Engineer: This site on a DUF2507 domain-containing protein from Bacillaceae mixes leucines, an isoleucine and a tryptophan with charged side chains. How does a minibinder cover the greasy parts while accommodating the charges?

The target is: MSNVHTEEEQTITQQKEHTDTPPISDSMSVPYFGYQLIRDVLLPDLLGKDTEQILYWAGKNIARKHPIETPEEIVMFFIRTGWGALSLLKQDKNEMELEISGPMVEKRLKENKGCSFHLEAGFIAQQIQQQNQCVAEAYLTLKERAHKVMITVKWDKKDKL

The starting binder is: MTVEELKKEVKKKIKELKEKAKQSNSLKLKLVSDWFFDMKEENEEGPISIQRELLEMADIFIKIAEREIEKEKKQ

The predicted pose of the binder on its target:
């Protein structure tokens, strides 16, 4: 029994997850206040009453530059960007419900009455559209007391790209 | 509408937006409209879904331009 760890240890050592995860994004943090000033103050000031529609479209443009093959990999992208914890709650033939949560989302909702998650919604809609190869759109509902954001993505397989 | 018909409508809306932007001294309008023009150029050969998306966004930016022009008239 004394040598069981040797083979497992060598295998584990040779399969470092460190090489698969870029350390720069994890080791380089930004203060929330700086992020808040850009995302929840500057952008709404610049874009005005059209902020939500423009950010939804901007999210689609970002997604086209960062294509993702599966819904699970979208979750990983949300972690990498700090956009929040994305959970799949429910999925049907032409619809899925996702939820964005976590400390960043909670802080944004508590501190910024004008904060928008339309960037995230547009990103998700475009990724699901490309994955399903049909038109998809996303709809948001704020769970304000729970400090979470629900995103419902709907598509129709008849709406080919 | 066909994709070619949508492309023509997008081009028409872009021309309208450019003409309205000339009527304004708003730096904000210039910044956001120039961004839109770059995105349109990147996507002008895109499929029908992209053309519908561009058409919708062109209408939004035209409304922004109209509001900036109106604000300048009140000054």
């Amino acid at each position: 029994m004394s040598n069981v760890h040797t083979e497992e240890e060598q295998t584990i050592t040779q399969q470092k997850e460190h090489t698969d995860t870029p350390p720069i994004s994890d080791s380089m943090s930004v203060p929330y206040f700086g992020y808040q000033l850009i995302r929840d103050v500057l952008l709404p000031d610049l874009l005005g009453k059209d902020t939500e529609q423009i950010l939804y479209w901007a999210g689609k443009n970002i997604a086209r530059k960062h294509p993702i093959e599966t819904p699970e990999e979208i979750v990983m992208f949300f972690i990498r960007t700090g956009w929040g914890a994305l959970s799949l709650l429910k999925q049907d033939k032409n619809e899925m419900e996702l939820e964005i949560s976590g400390p960043m989302v909670e802080k944004r909702l508590k501190e910024n009455k004008g904060c928008s998650f339309h960037l995230e919604a547009g990103f998700i809609a475009q990724q699901i559209q490309q994955q399903n190869q049909c038109v998809a759109e996303a709809y948001l509902t704020l769970k304000e007391r729970a400090h979470k954001v629900m995103i419902t993505v709907k598509w129709d397989k008849k709406d080919k790209l | 509408m066909t994709v070619e018909e949508l492309k023509k409508e997008v081009k028409k809306k872009i021309k309208e937006l450019k003409e309205k932007a000339k009527q304004s001294n708003s730096l904000k309008l210039k910044l956001v409209s120039d961004w839109f023009f770059d995105m349109k150029e990147e996507n002008e050969e895109g499929p029908i879904s992209i053309q519908r998306e561009l058409l919708e966004m062109a209408d939004i930016f035209i409304k922004i331009a109209e509001r900036e022009i109106e604000k300048e008239k009140k000054q």

Analyst: We can compare mutants, each against the template, meaning the best design so far. All structures and binding outcomes here are computed predictions, not measurements.

Engineer: What does K22→S + S49→W do in the binder?

Analyst: It gives a predicted gain and becomes the template. Binder S49 only grazes the target, whereas tryptophan rests against target Q126 and L161. Position 22 makes no lasting contact either way, so the larger side chain at 49 is the likelier cause, though it is not isolated.

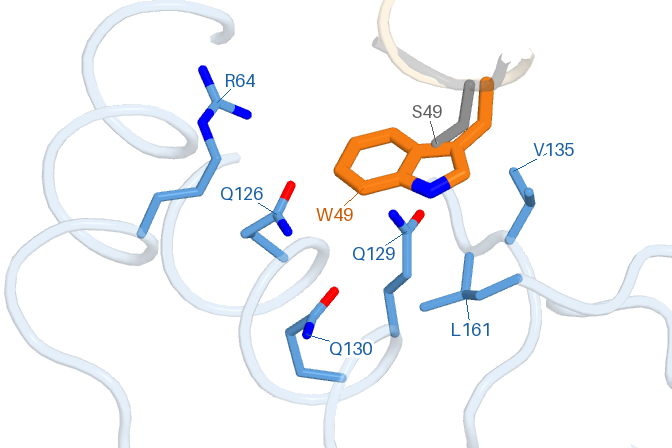
S49→W near target Q126 and L161, with the old side chain gray, the new one orange and target residues blue. Each close-up shows one of several predicted models, with close polar atoms joined by dashes; the text goes by what most predictions agree on, which may be fewer bonds.

Engineer: And E42→Q + E53→T + R67→E?

Analyst: That is a large predicted loss, with no reliable placement of the binder. All three original residues form salt bridges: E42 to target K65, E53 to target K60 and R64, and R67 to target D50. Removing them together plausibly undoes the charge match.

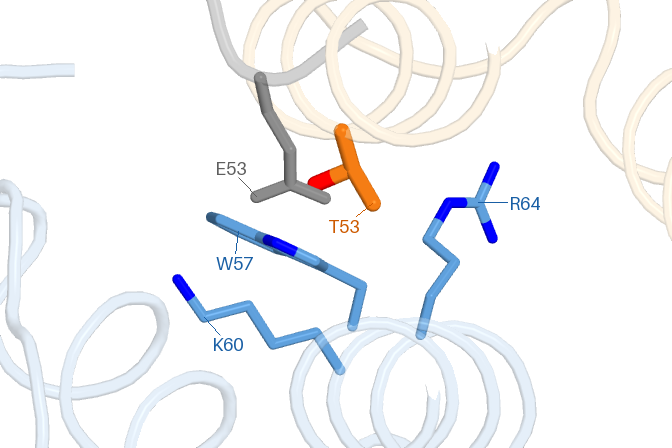
E53→T beside target W57, K60 and R64.

Engineer: How about K28→F + M39→H + R67→D?

Analyst: It is predicted to bind far worse, and its docking is uncertain. Binder K28 and R67 both pair with target D50, while M39 touches target N61. Removing one positive charge and reversing the other may leave that aspartate without a partner.

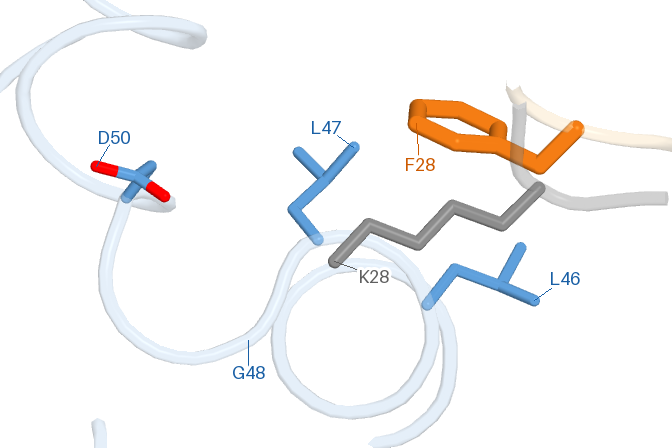
K28→F beside target L46, L47 and D50.

Engineer: What happens with K28→Y + I50→K + I60→V?

Analyst: Predicted binding diminishes sharply, leaving no dependable structure. Tyrosine cannot keep the salt bridge to target D50, lysine puts a positive charge where I50 meets target R64, and valine offers less surface to target W57. Any of these could contribute.

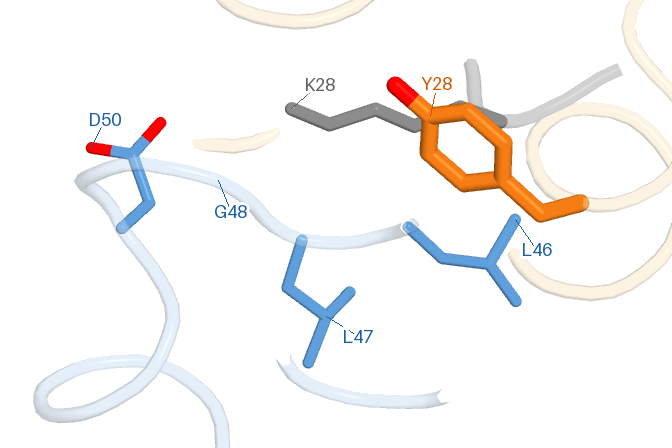
K28→Y near target L46, L47 and D50.

Engineer: And V32→I + E56→D + I64→Y?

Analyst: This mutant is predicted to bind better, and all three mutations carry forward. Binder I64 lies against target D50; tyrosine instead reaches target L47 and hydrogen-bonds to the L46 backbone. That may outweigh binder K28 losing its hold on target L47 and D50. Positions 32 and 56 make little contact.

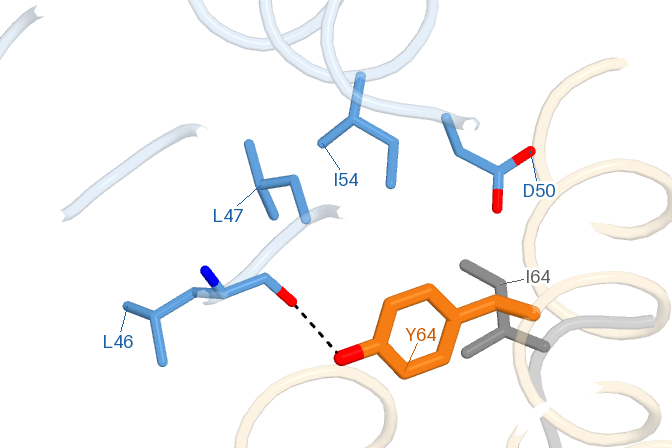
I64→Y among target L46, L47, D50 and I54.

Engineer: What of W35→V + W49→Y + R52→N + I60→H?

Analyst: A large predicted loss follows, without a trustworthy complex. In the template, W35 covers target I54, W57 and A58, and I60 meets target D50, Q53 and I54. Shrinking one and making the other polar probably weakens the hydrophobic center.

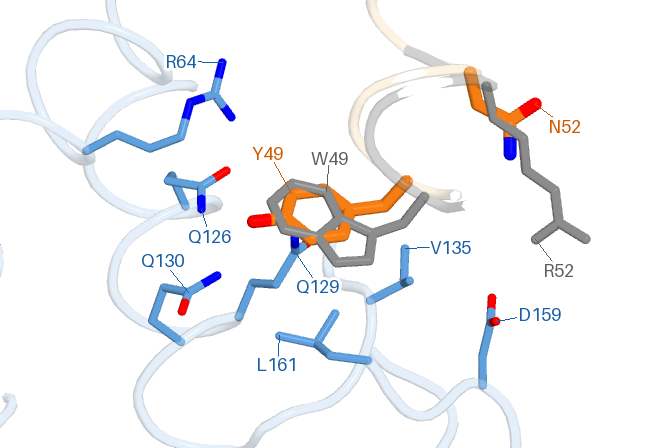
W49→Y + R52→N, overlaid on the template's pose, near target Q126, D159 and L161.

Engineer: How does K28→L + I60→L fare?

Analyst: It is predicted to bind much worse. Binder L28 still touches target L46 but cannot donate lysine's hydrogen bond to the target D45 backbone. Binder L60 keeps the same neighbors, yet W35 and F36 lose packing against the target, suggesting a wider shift in fit.

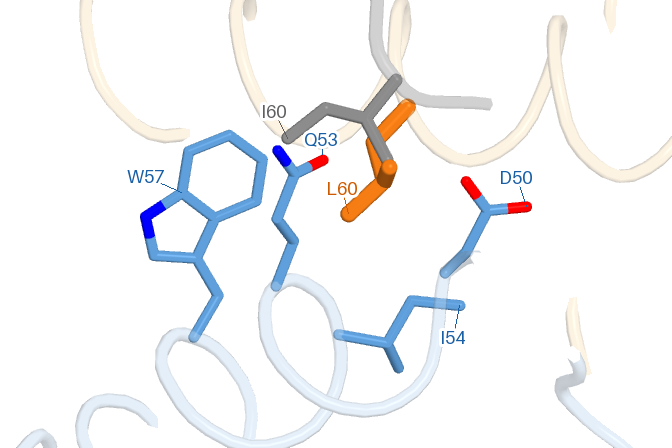
I60→L among target D50, Q53, I54 and W57.

Engineer: And I50→L + E53→K + I60→A + R67→W?

Analyst: The predicted loss is large, and the binding geometry is unresolved. Lysine at 53 would face target R64 with a like charge, tryptophan at 67 cannot form a salt bridge to target D50, and alanine removes most of the packing surface at 60.

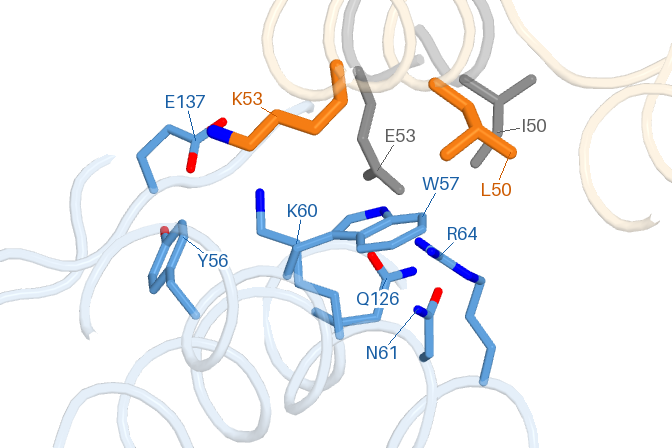
E53→K + I50→L, overlaid on the template's pose, near target W57, K60 and R64.

Engineer: What about W49→Q + R52→N + Y64→W?

Analyst: These are predicted to diminish binding. Binder Q49 still meets target L161, and W64 keeps tyrosine's contacts. Position 52 loses a faint touch on target D159, and R67 leaves target K49, but the contacts do not clearly explain the result.

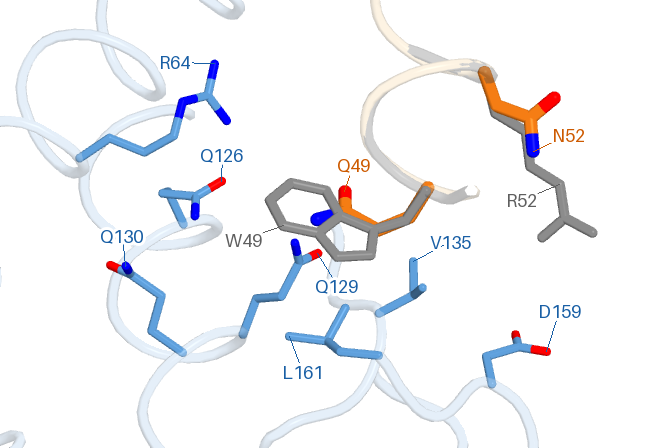
W49→Q + R52→N near target Q126, D159 and L161.

Engineer: And I14→A + M39→V + I60→Y + Y64→I?

Analyst: The combination is predicted to boost binding and becomes the template. Binder Y60 adds a hydrogen bond to target D50 and trades contact with target I54 for W57. With isoleucine back at 64, binder K28 regains target L47 and D50. These polar links may outweigh reduced packing at binder positions 35, 36 and 39. Position 14 is outside the interface.

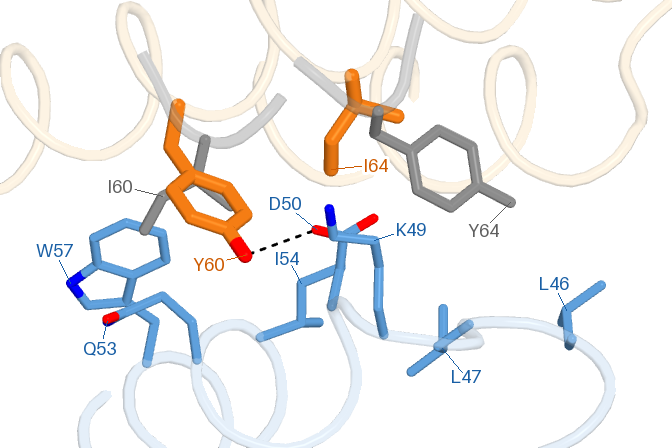
I60→Y + Y64→I near target L47, D50, Q53 and W57.

Engineer: What does L27→R + E53→R do?

Analyst: It is predicted to bind far worse, with no credible docking. Binder L27 lies on target L46, and E53 pairs with target K60 and R64. The arginines would put charge on a greasy patch and replace attraction with repulsion.

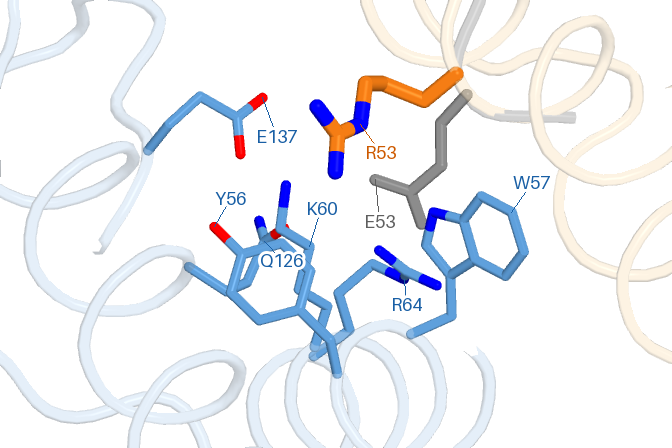
E53→R, overlaid on the template's pose, beside target W57, K60 and R64.

Engineer: And I32→V + V39→M + E53→F?

Analyst: That brings a predicted loss. Phenylalanine keeps glutamate's contact with target W57 but forfeits both salt bridges, and binder E42 loses target K65. Although V32 now sits against target I54, packing apparently cannot replace the charge pairs.

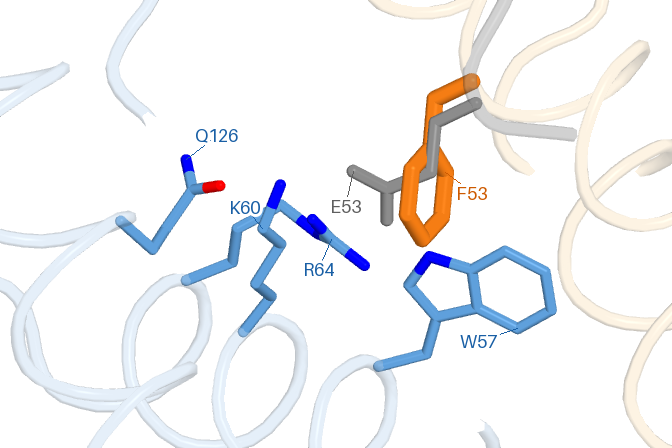
E53→F beside target W57, K60 and R64.

Engineer: How about E42→Q + I50→N + D56→G + R67→Q?

Analyst: This mutant is predicted to bind worse. The salt bridges to target K65 and D50 disappear, as does binder I50's contact with target R64. New hydrogen bonds, from Q67 to target K49 and N43 to target R64, seem insufficient. Glycine may also loosen the binder's third helix.

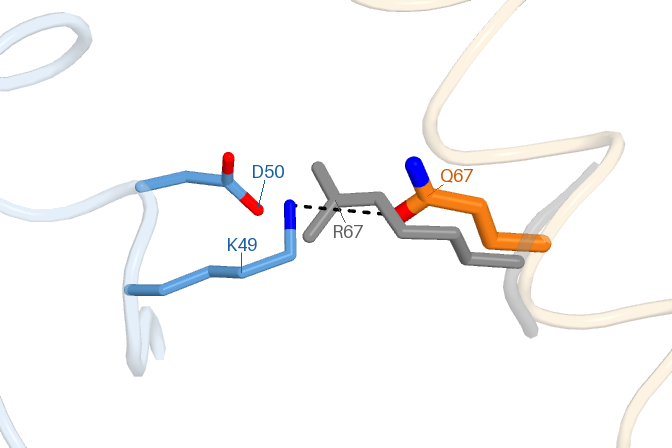
R67→Q beside target K49 and D50.

Engineer: And I32→Y + W49→E?

Analyst: The pair is predicted to diminish binding. Where isoleucine hardly reaches, Y32 hydrogen-bonds to target D50 and the L47 backbone, but binder K28 loses those same partners, so little may be added. At 49, glutamate keeps target L161 and gives up Q126.

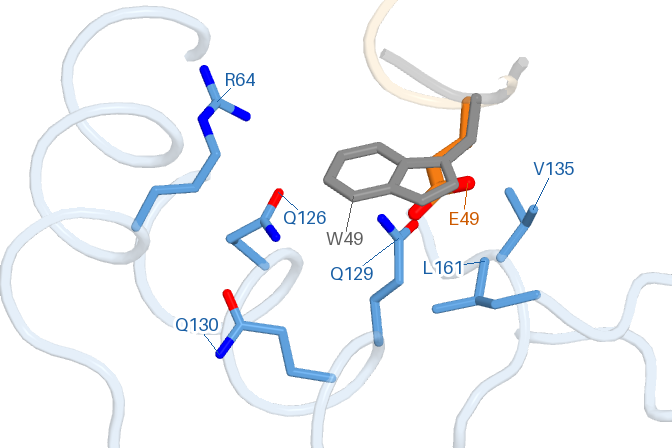
W49→E near target Q126 and L161.

Engineer: What comes of I32→N + E42→P + E53→S + R67→L?

Analyst: A large predicted loss, with no well-defined complex. The binder again lacks the side chains that pair with target K65, K60 and R64, plus one partner of D50. Proline could also distort its second helix.

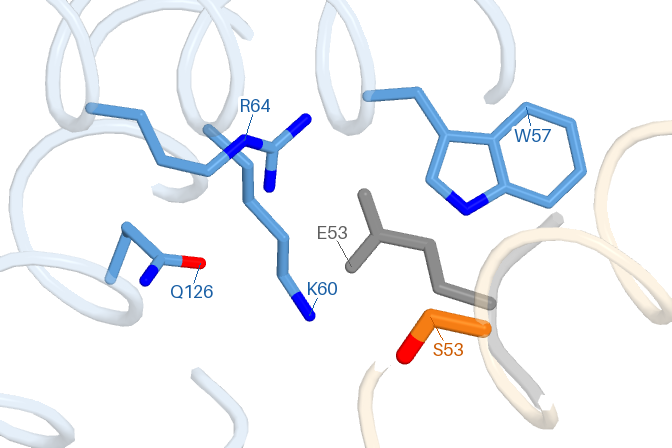
E53→S, overlaid on the template's pose, near target W57, K60 and R64.

Engineer: And W35→L + Y60→H + R67→D?

Analyst: It is predicted to bind much worse. Binder L35 still meets target W57 and A58, though with a smaller side chain. Positions 60 and 67 both let go of target D50, and a new salt bridge from D67 to target K49 apparently fails to compensate.

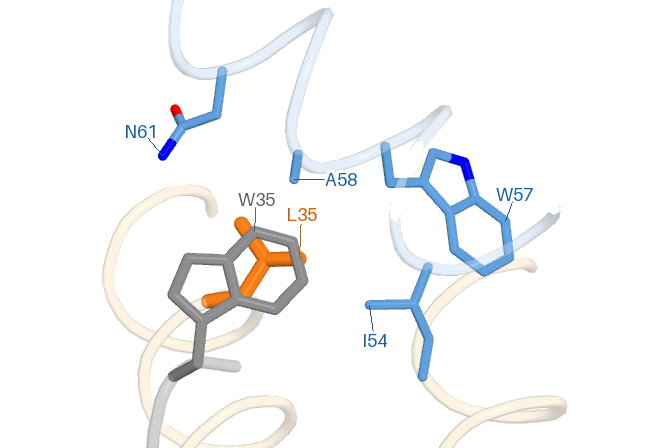
W35→L among target I54, W57, A58 and N61.

Engineer: What about V39→I + M57→I?

Analyst: Predicted binding is essentially unchanged, so the template stays. Binder position 39 still only brushes target N61 and R64, and isoleucine at 57 meets target W57 as methionine does. Binder F61 loses that tryptophan at no evident net cost.

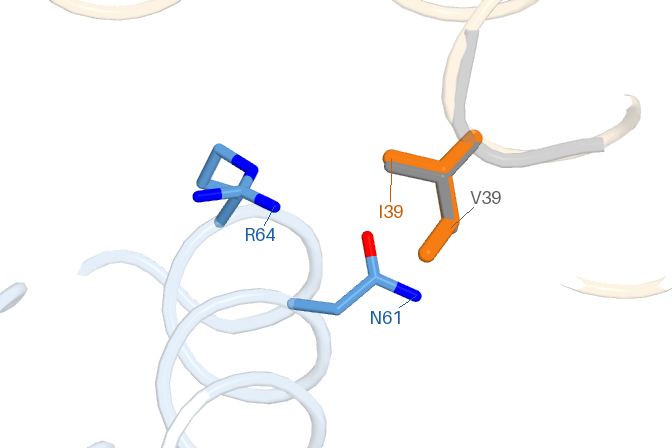
V39→I near target N61 and R64.

Engineer: Which design is best overall?

Analyst: The one carrying I14→A + K22→S + V32→I + M39→V + S49→W + E56→D + I60→Y. It is predicted to bind far better than the start, with a confidently modelled interface.

Its sequence is: MTVEELKKEVKKKAKELKEKASQSNSLKLKLISDWFFDVKEENEEGPIWIQRELLDMADYFIKIAEREIEKEKKQ

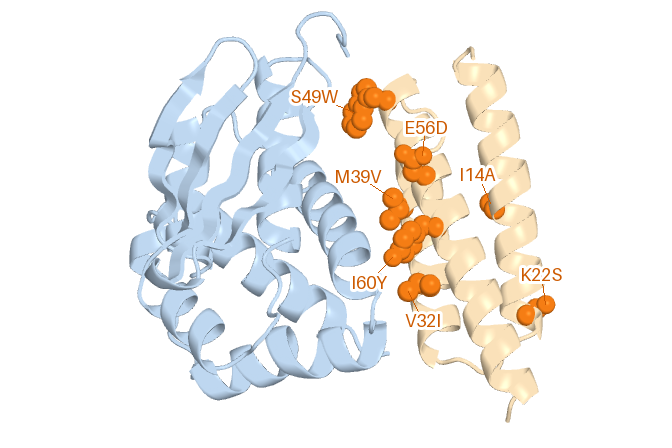
The final complex, with the target pale blue, the binder pale orange and side chains that differ from the start as orange spheres.

Engineer: So what does this target want from a binder?

Analyst: The predictions favor a hydrophobic center bordered by matched charges. Binder W35, M57, Y60 and F61 surround target W57, while L27 and L31 cover target L46, I50 meets target R64, and a bulky W49 reaches target Q126 and L161. Glutamates at binder 42 and 53 answer target K65, K60 and R64. Target D50 takes positive partners at 28 and 67 and a hydrogen-bonding aromatic at 60.

Conservative hydrophobic swaps at binder 39 and 57 appear tolerated. The predictions disfavor neutralizing or reversing the paired charges, shrinking W35, or putting a small residue or histidine at 60. Because every mutant combines mutations, each single-position preference remains an inference.